Student: The target is a DUF1797 domain-containing protein from Domibacillus.

Target sequence: MSFDHIKEMLETLCYYKDVDIIHTFNKDEEPLLKVSCVKNTKTLQLAFIQNQTIEYYEDVEEAAFIIGEIIDQ

Starting binder: QNHLNFLRKIEVRDNGDGTVTIIFYFGYKGRKYFEVSIPVPRELFDEAYSKALKLVEKFQKEDLSDESELVKKAAIIIGTVAEIILANQ

The predicted pose of the binder on its target:
């Protein structure tokens, strides 16, 4: 999945930030991370499933780049 | 495969708190990809699910040329459900 496709998905998520939408990105059928928008903000929450850590990104392009590297490796 | 070109399955989970989550499992040519979970107030579920299913049925009949088409069609379904929720807040 390309950077542009991921960015487009994140832009949709941020547009509907009040709806509690969660995107789960997979690699080889295994869920790797869950992405959501923090209510009342433009902040993206990236929850990494394997190491149980949470990171926050306020820049959609930065988040899309990180996601793309993780799922394309 | 055609049945794996757009949507692998839909699941529905009653959250027990007055909401029902719709989970879309999107795929392309037998590969992965991403899941989208949308919690819907129970009173809006029938309308949201019905409209989402109509879009799925339409898009399953269409050939996907690439992943861009998958992402765009997924966004339409997600947006349809989201707009129903937002219109009733």
């Amino acid at each position: 999945m390309s950077f542009d496709h991921i960015k487009e998905m994140l832009e949709t998520l941020c547009y509907y930030k009040d709806v509690d939408i969660i995107h789960t990105f997979n690699k080889d059928e295994e869920p790797l991370l869950k992405v959501s928008c923090v209510k009342n903000t433009k902040t993206l929450q990236l929850a990494f499933i394997q190491n149980q850590t949470i990171e926050y990104y306020e820049d959609v392009e930065e988040a899309a780049f990180i996601i793309g590297e993780i799922i394309d490796q | 495969q055609n049945h794996l070109n757009f949507l692998r399955k839909i699941e529905v989970r009653d959250n027990g708190d007055g909401t029902v989550t719709i989970i879309f499992y999107f795929g392309y040519k037998g590969r992965k990809y991403f899941e989208v979970s949308i919690p819907v107030p129970r009173e809006l579920f029938d309308e949201a699910y019905s409209k989402a299913l109509k879009l799925v049925e339409k898009f399953q009949k269409e050939d996907l040329s690439d992943e861009s088409e998958l992402v765009k069609k997924a966004a339409i379904i997600i947006g349809t459900v989201a707009e129903i929720i937002l219109a009733n807040q």

Tutor: All structures and binding changes here are computed predictions, not lab measurements.

Student: Should I expect the binder mutations Arg8Ile, Tyr33Lys, Ile78Val and Ala82Glu to boost binding?

Tutor: No, expect a steep decline, with a different pose. Loop residue 8 loses its salt bridge to target Glu29, and strand residue 33 its hydrogen bond to target Asn26. In the second helix, Ala82 rests against target Tyr16 and Val19, whereas Glu82 has no lasting contact. A charge probably suits that greasy patch poorly.

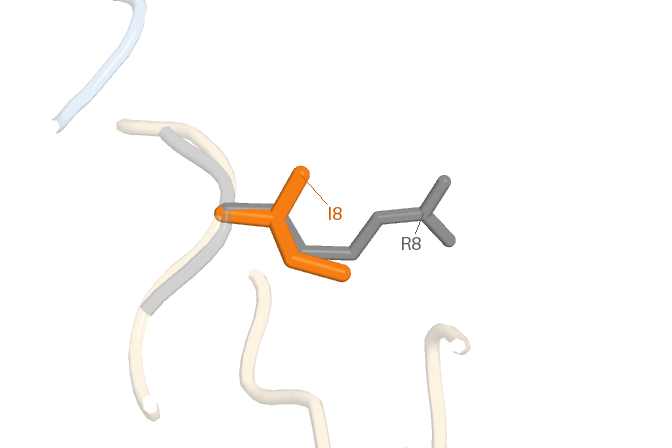
Arg8Ile, with the old binder laid onto the new pose, the old side chain gray and the new orange; target residues, blue in close-ups, are too distant to appear. Dashes in these pictures mark polar contacts in a single prediction; the text follows the consensus of the predictions, so the two can differ.

Student: Do Lys32Asp and Phe45Leu help or hurt?

Tutor: Neither, by prediction. Strand residue Lys32 only grazes the target, and Asp32 sits near the like charge of target Glu29 at no evident cost. Position 45, in the first helix, is outside the interface. We keep the starting design.

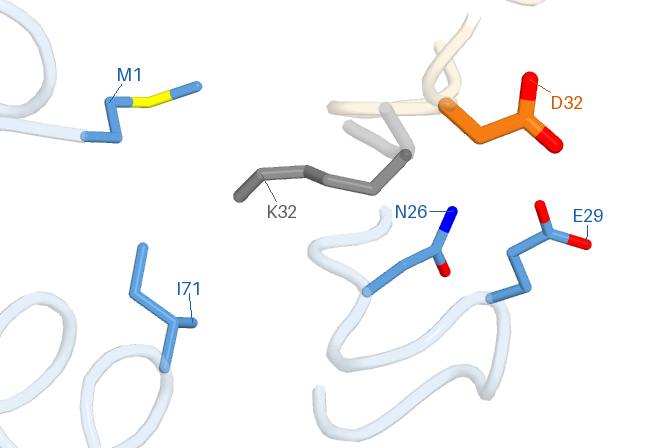
Lys32Asp with target Met1, Asn26, Glu29 and Ile71.

Student: How do Ile10Leu, Pro39Lys, Leu53Lys and Ala75Gln alter the way the binder recognises the target?

Tutor: Predicted recognition improves, making this the best design so far. Unlike proline, Lys39 has a backbone NH, and it forms a backbone hydrogen bond with target Asp20. On the second helix, Gln75 reaches further than alanine, hydrogen-bonding to target Thr12 and the backbone of Glu8. Positions 10 and 53 make no steady contact. All four carry forward, and none can take sole credit.

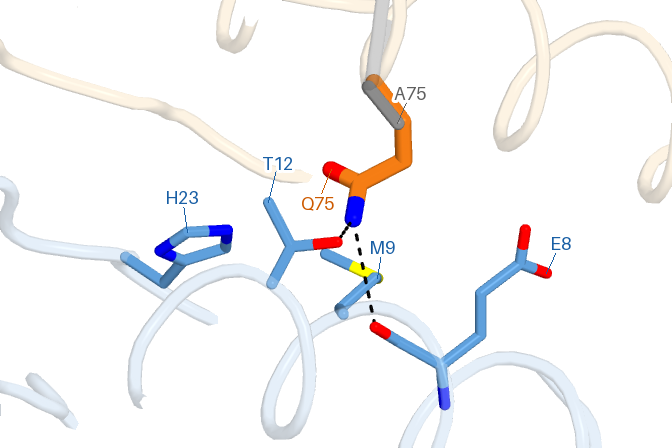
Ala75Gln with target Glu8, Met9, Thr12 and His23.

Student: Do Ile78Val and Glu83Asn, both in the second helix, weaken binding?

Tutor: No, predicted binding looks unaffected. Val78 settles against target Ile21, and Asn83 keeps glutamate's hydrogen bond to target Tyr16, suggesting that this bond needs no charge. Neither mutation is kept.

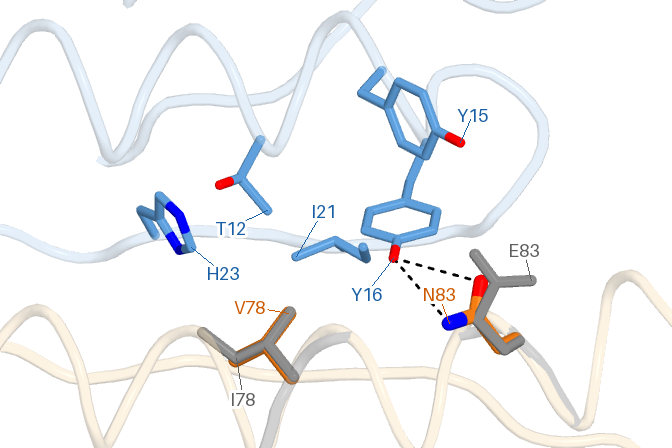
Glu83Asn and Ile78Val with target Thr12, Tyr16 and Ile21.

Student: Should I expect Gly27Asn and Gln75Ala to boost binding?

Tutor: Yes, a boost is likely, and this becomes the best design so far. Ala75 gives up glutamine's hydrogen bonds, and strand residue Asn27 has no steady target contact, so the mutated sites don't explain the gain. Elsewhere, binder Lys32 engages target Glu29, and binder Tyr33 meets target Met9.

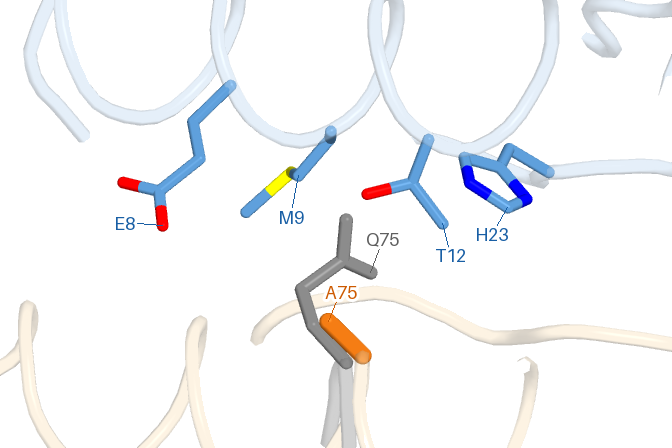
Gln75Ala with target Glu8, Met9, Thr12 and His23.

Student: Do Ile22Leu, Lys29Gly, Phe34Ala and Ala75Gln help or hurt?

Tutor: They are predicted to help, giving a new best design so far. Strand residue 34 trades contact with target Met9 and His23 for Phe25. Binder Tyr28 now lies against target Met1, Phe25 and Ile71, perhaps using room the phenylalanine vacates. Gln75 regains its hydrogen bonds, while positions 22 and 29 stay clear of the target.

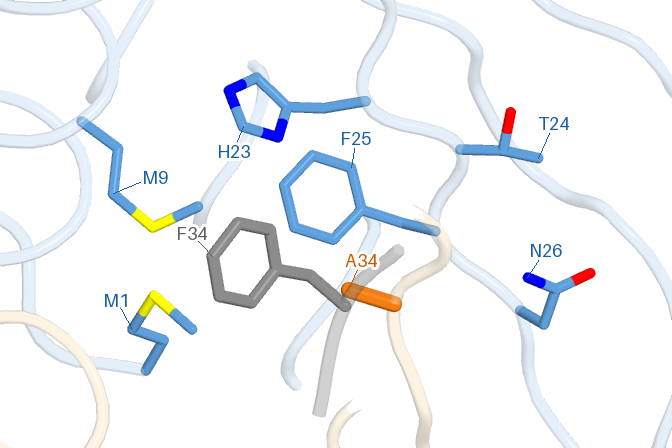
Phe34Ala with target Met1, Met9, His23 and Phe25.

Student: How do Glu35His, Ile38Val, Lys39Tyr and Ala82Phe alter recognition?

Tutor: Predicted recognition worsens sharply. His35 and Tyr39 preserve the backbone pairing, but the shorter Val38 loses target Ile21, which Phe82 now touches. Binder Glu67 also loses hydrogen bonds to target Ser2 and His5. The bulky ring may disturb how the helix sits.

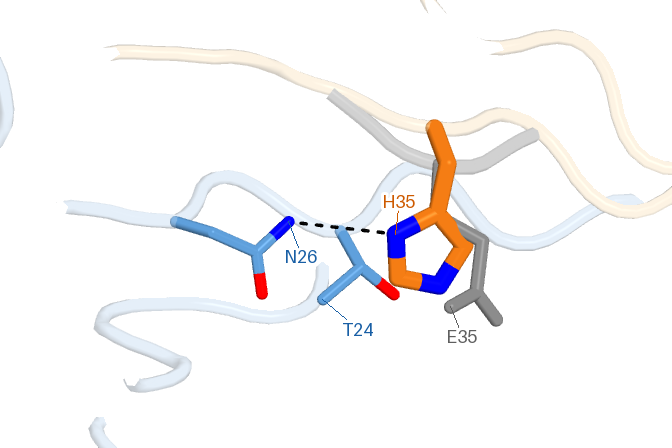
Glu35His with target Thr24 and Asn26.

Student: Do Tyr33Gly, Ser37Thr, Lys39Leu and Glu67Asp weaken binding?

Tutor: Yes, heavily in the prediction, and the pose shifts. Gly33 loses the backbone pairing with target Asn26, plausibly because flexible glycine supports a strand poorly. Asp67, on the second helix, drops the hydrogen bonds to target Ser2 and His5. Thr37 and Leu39 stay paired.

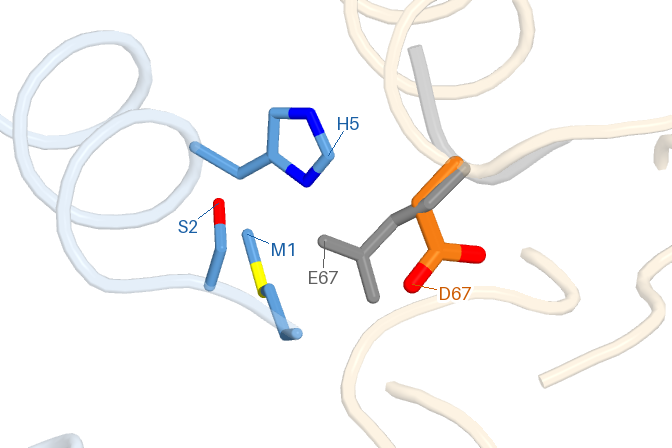
Glu67Asp with target Met1, Ser2 and His5.

Student: Should I expect Tyr33Ser, Ile38Arg, Lys39His and Gln75Tyr to boost binding?

Tutor: No, expect a large decline. Tyr75 gains a hydrogen bond to target His23 but loses those to Glu8 and Thr12. Arg38 leaves target Ile21, His39 unpairs from target Asp20, and Ser33 keeps only its backbone bond. Putting a charge at hydrophobic position 38 may loosen that end of the strand.

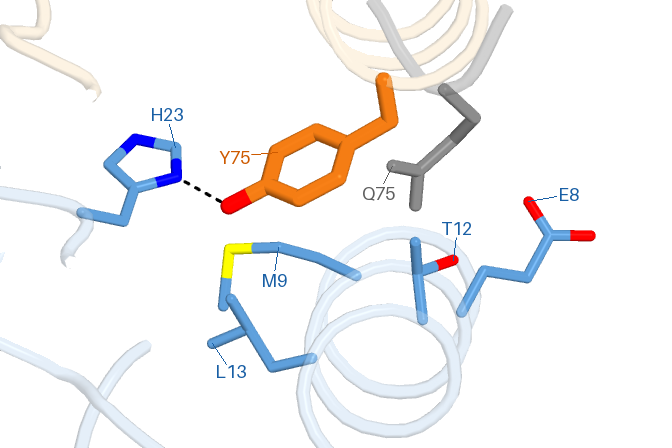
Gln75Tyr with target Glu8, Met9, Thr12, Leu13 and His23.

Student: Do Tyr28Asp, Arg31Phe, Glu67Gln and Gln75His help or hurt?

Tutor: They hurt badly, by prediction. Binder Asp28 abandons tyrosine's hydrophobic contacts, and loop residue Phe31 loses arginine's salt bridge and backbone bond to target Asp28. Gln67 disengages, and His75 touches target Glu8 and Met9 without hydrogen-bonding. Any of these losses could contribute.

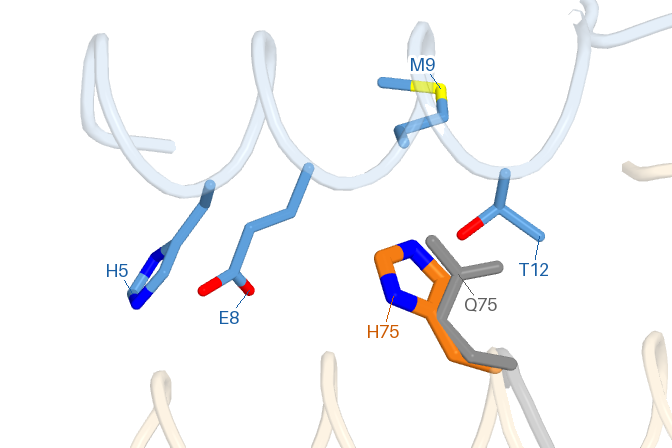
Gln75His with target His5, Glu8, Met9 and Thr12.

Student: How do Tyr28Glu, Lys32Arg, Ala82Met and Ile85Val alter recognition?

Tutor: Modelled recognition worsens greatly. Arg32 adds contact with target Ile71, Met82 adds target Ile21, and helix residue Val85 still meets target Val19. Glu28, however, only skims target Met1 and Phe25; a carboxylate seems a poor substitute for a ring there.

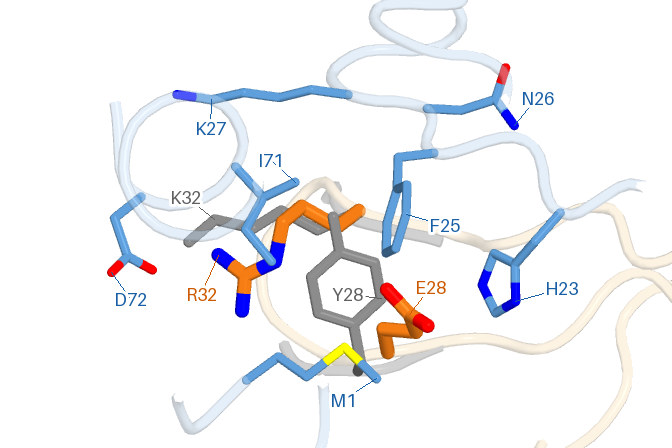
Lys32Arg and Tyr28Glu with target Met1, Phe25, Lys27 and Ile71.

Student: Do Lys32Arg, Tyr33Phe, Glu35Met and Glu83Gln weaken binding?

Tutor: Yes, a large drop is predicted. Arg32 leaves target Lys27, Phe33 no longer lies against target Asn26, and Gln83 loses the hydrogen bond to target Tyr16. Met35 stays paired with target Thr24. Binder Tyr28 and Arg31 lose contacts too, so modest mutations seem to unsettle the region around that loop.

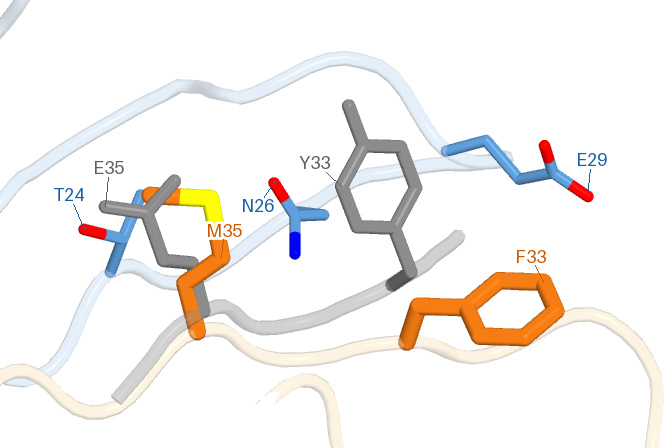
Tyr33Phe and Glu35Met with target Thr24, Asn26 and Glu29.

Student: Should I expect Arg31Tyr, Ser37Ile, Lys39Gln and Leu86Trp to boost binding?

Tutor: No, expect a marked decline. Backbone bonds survive at 31, 37 and 39, but neutral Tyr31 cannot form the salt bridge with target Asp28. Near the second helix's end, Trp86 keeps target Tyr16 but loses Val19, perhaps fitting less well than leucine.

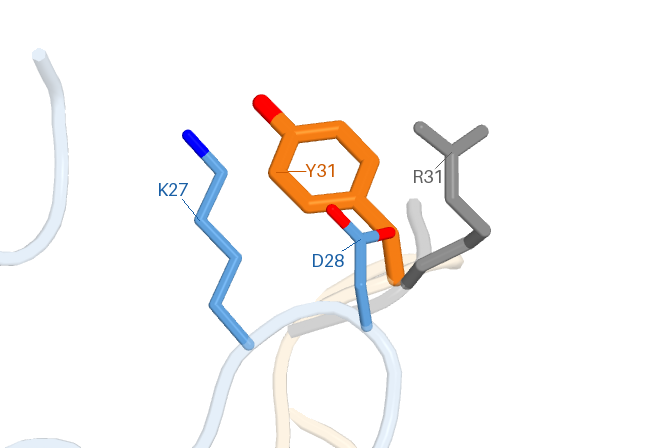
Arg31Tyr with target Lys27 and Asp28.

Student: Do Tyr33Phe, Ala34His, Glu67His and Ile85Leu help or hurt?

Tutor: They hurt considerably in the prediction. His34 gains a hydrogen bond to target His23, but binder Tyr28 loses target Phe25 and Ile71, possibly through crowding. Phe33 retains only its backbone pairing, His67 loses glutamate's hydrogen bonds, and Leu85 still touches target Val19.

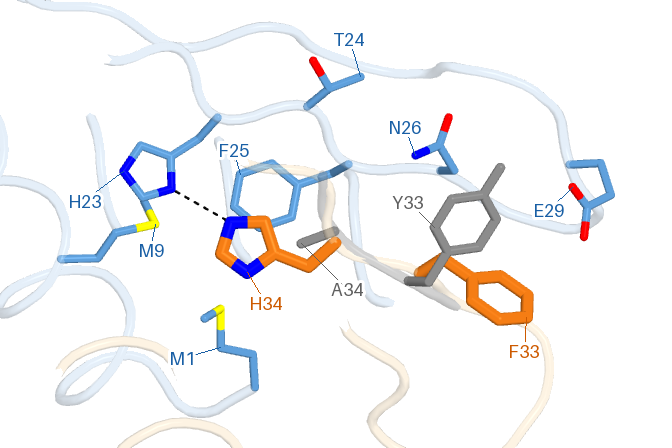
Tyr33Phe and Ala34His with target His23, Phe25, Asn26 and Glu29.

Student: How do Phe26Glu, Lys32Trp, Ala82Ser and Leu86Val alter recognition?

Tutor: Predicted recognition worsens. Trp32 spreads across a broad target surface, including Phe25, Lys27 and Ile71, yet that isn't enough. The shorter Val86 nearly loses target Tyr16 and Val19, although Ser82 keeps both. Strand residue 26 hardly touches the target either way, but glutamate there might destabilise the binder's own fold.

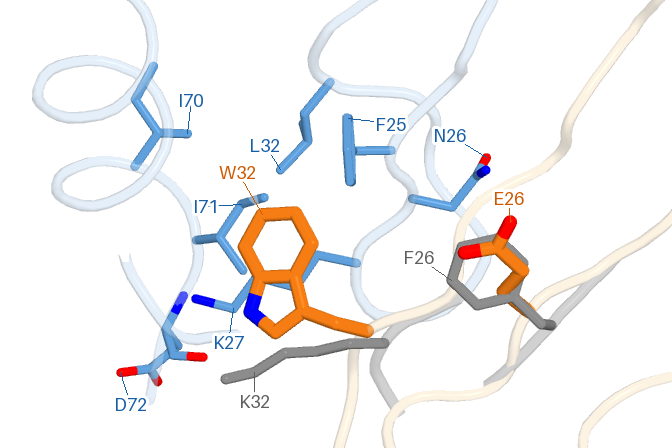
Lys32Trp and Phe26Glu with target Phe25, Lys27, Ile70, Ile71 and Asp72.

Student: Do Lys32Ser, Val36Phe, Gln75His and Ile85Leu weaken binding?

Tutor: Yes, severely, by prediction. Ser32 and Leu85 only brush the target. Strand residue Phe36 still meets target His23, and His75 bonds to target Thr12 but no longer to Glu8. These small losses don't clearly explain so large a fall.

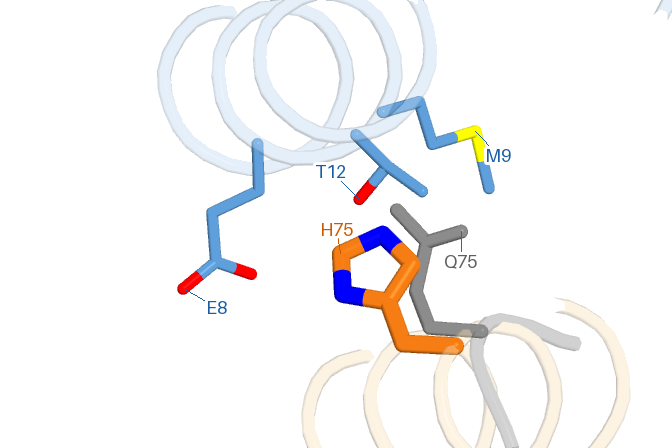
Gln75His with target Glu8, Met9 and Thr12.

Student: Should I expect Phe26Leu, Tyr33Gln, Val36Leu and Glu67Asp to boost binding?

Tutor: No, expect no real change. Gln33 keeps the pairing with target Asn26 and adds a hydrogen bond to the backbone of target Glu29. Leu36 still meets target His23, and Leu26 sits outside the interface. Asp67 touches target His5 without hydrogen-bonding, so Glu67's bonds appear dispensable here. The best design so far stands.

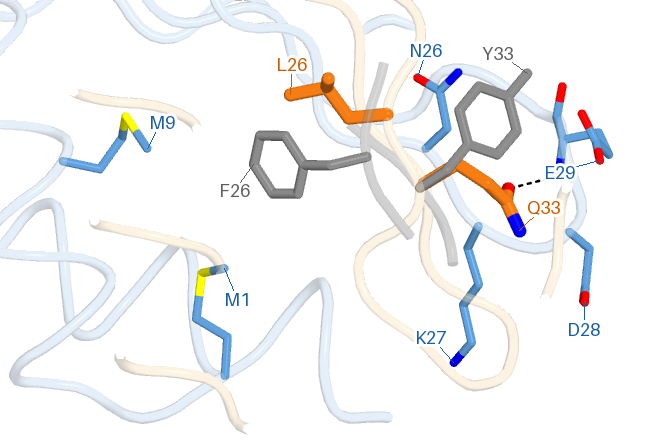
Tyr33Gln and Phe26Leu with target Met1, Met9, Asn26 and Glu29.

Student: Do Tyr28Gln, Lys32Arg, Tyr33Trp and Ile78Val help or hurt?

Tutor: They are predicted to hurt a great deal. Arg32 gains a salt bridge to target Asp72, and Trp33 preserves the pairing, but Val78 eases away from target Tyr16 and Gln28 loses tyrosine's packing. Since Ile78Val is tolerated in an earlier candidate, the missing ring is a likelier cause, though nothing isolates it.

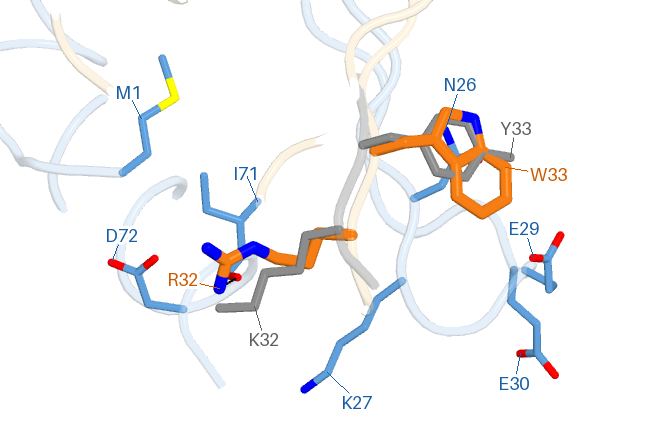
Lys32Arg and Tyr33Trp with target Asn26, Lys27, Glu29, Ile71 and Asp72.

Student: Which design is best overall?

Tutor: The candidate that introduces Phe34Ala. It differs from the start by Ile10Leu, Ile22Leu, Gly27Asn, Lys29Gly, Phe34Ala, Pro39Lys, Leu53Lys and Ala75Gln. Its predicted binding is far better, and its modelled interface is confident.

Final sequence: QNHLNFLRKLEVRDNGDGTVTLIFYFNYGGRKYAEVSIKVPRELFDEAYSKAKKLVEKFQKEDLSDESELVKKAQIIIGTVAEIILANQ

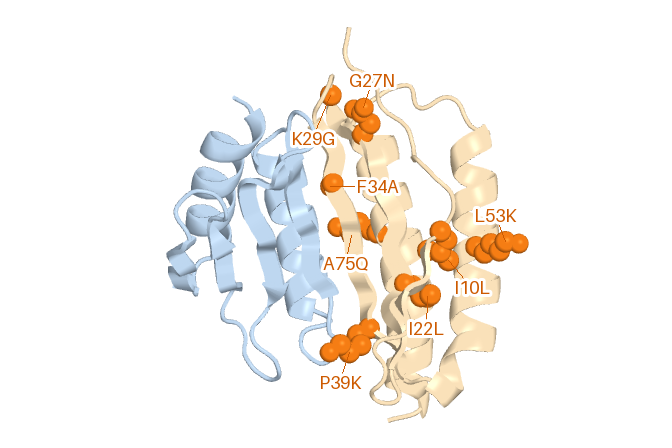
The final complex, with the target pale blue, the binder pale orange and side chains that differ from the start as orange spheres.

Student: So what does this target want from a binder?

Tutor: The predictions favor a paired strand with a helix alongside. Binder positions 31, 33, 35, 37 and 39 make backbone bonds to target Asp28, Asn26, Thr24, Ile22 and Asp20, respectively. Arginine at 31 adds a salt bridge, tyrosine or glutamine suits 33, and lysine at 39 pairs where proline does not. Nearby, the favored arrangement is aromatic Tyr28 against target Met1, Phe25 and Ile71, with small Ala34, valine or leucine at 36, and Ile38.

On the binder's helix, the predictions favor Ala82, Ile85 and Leu86 over the target's Tyr16 and Val19 patch, and a hydrogen-bonding glutamate or asparagine at 83. An acidic residue at 67 and Val71 meet target His5. Gln75 bonds to target Thr12, though alanine also works there.

Most mutations come in groups, so the warnings are tentative. The predictions argue against losing the ring at 28 or the charge at 31, and against glycine at 33, arginine at 38, rings at 75, and bulk or charge at 82.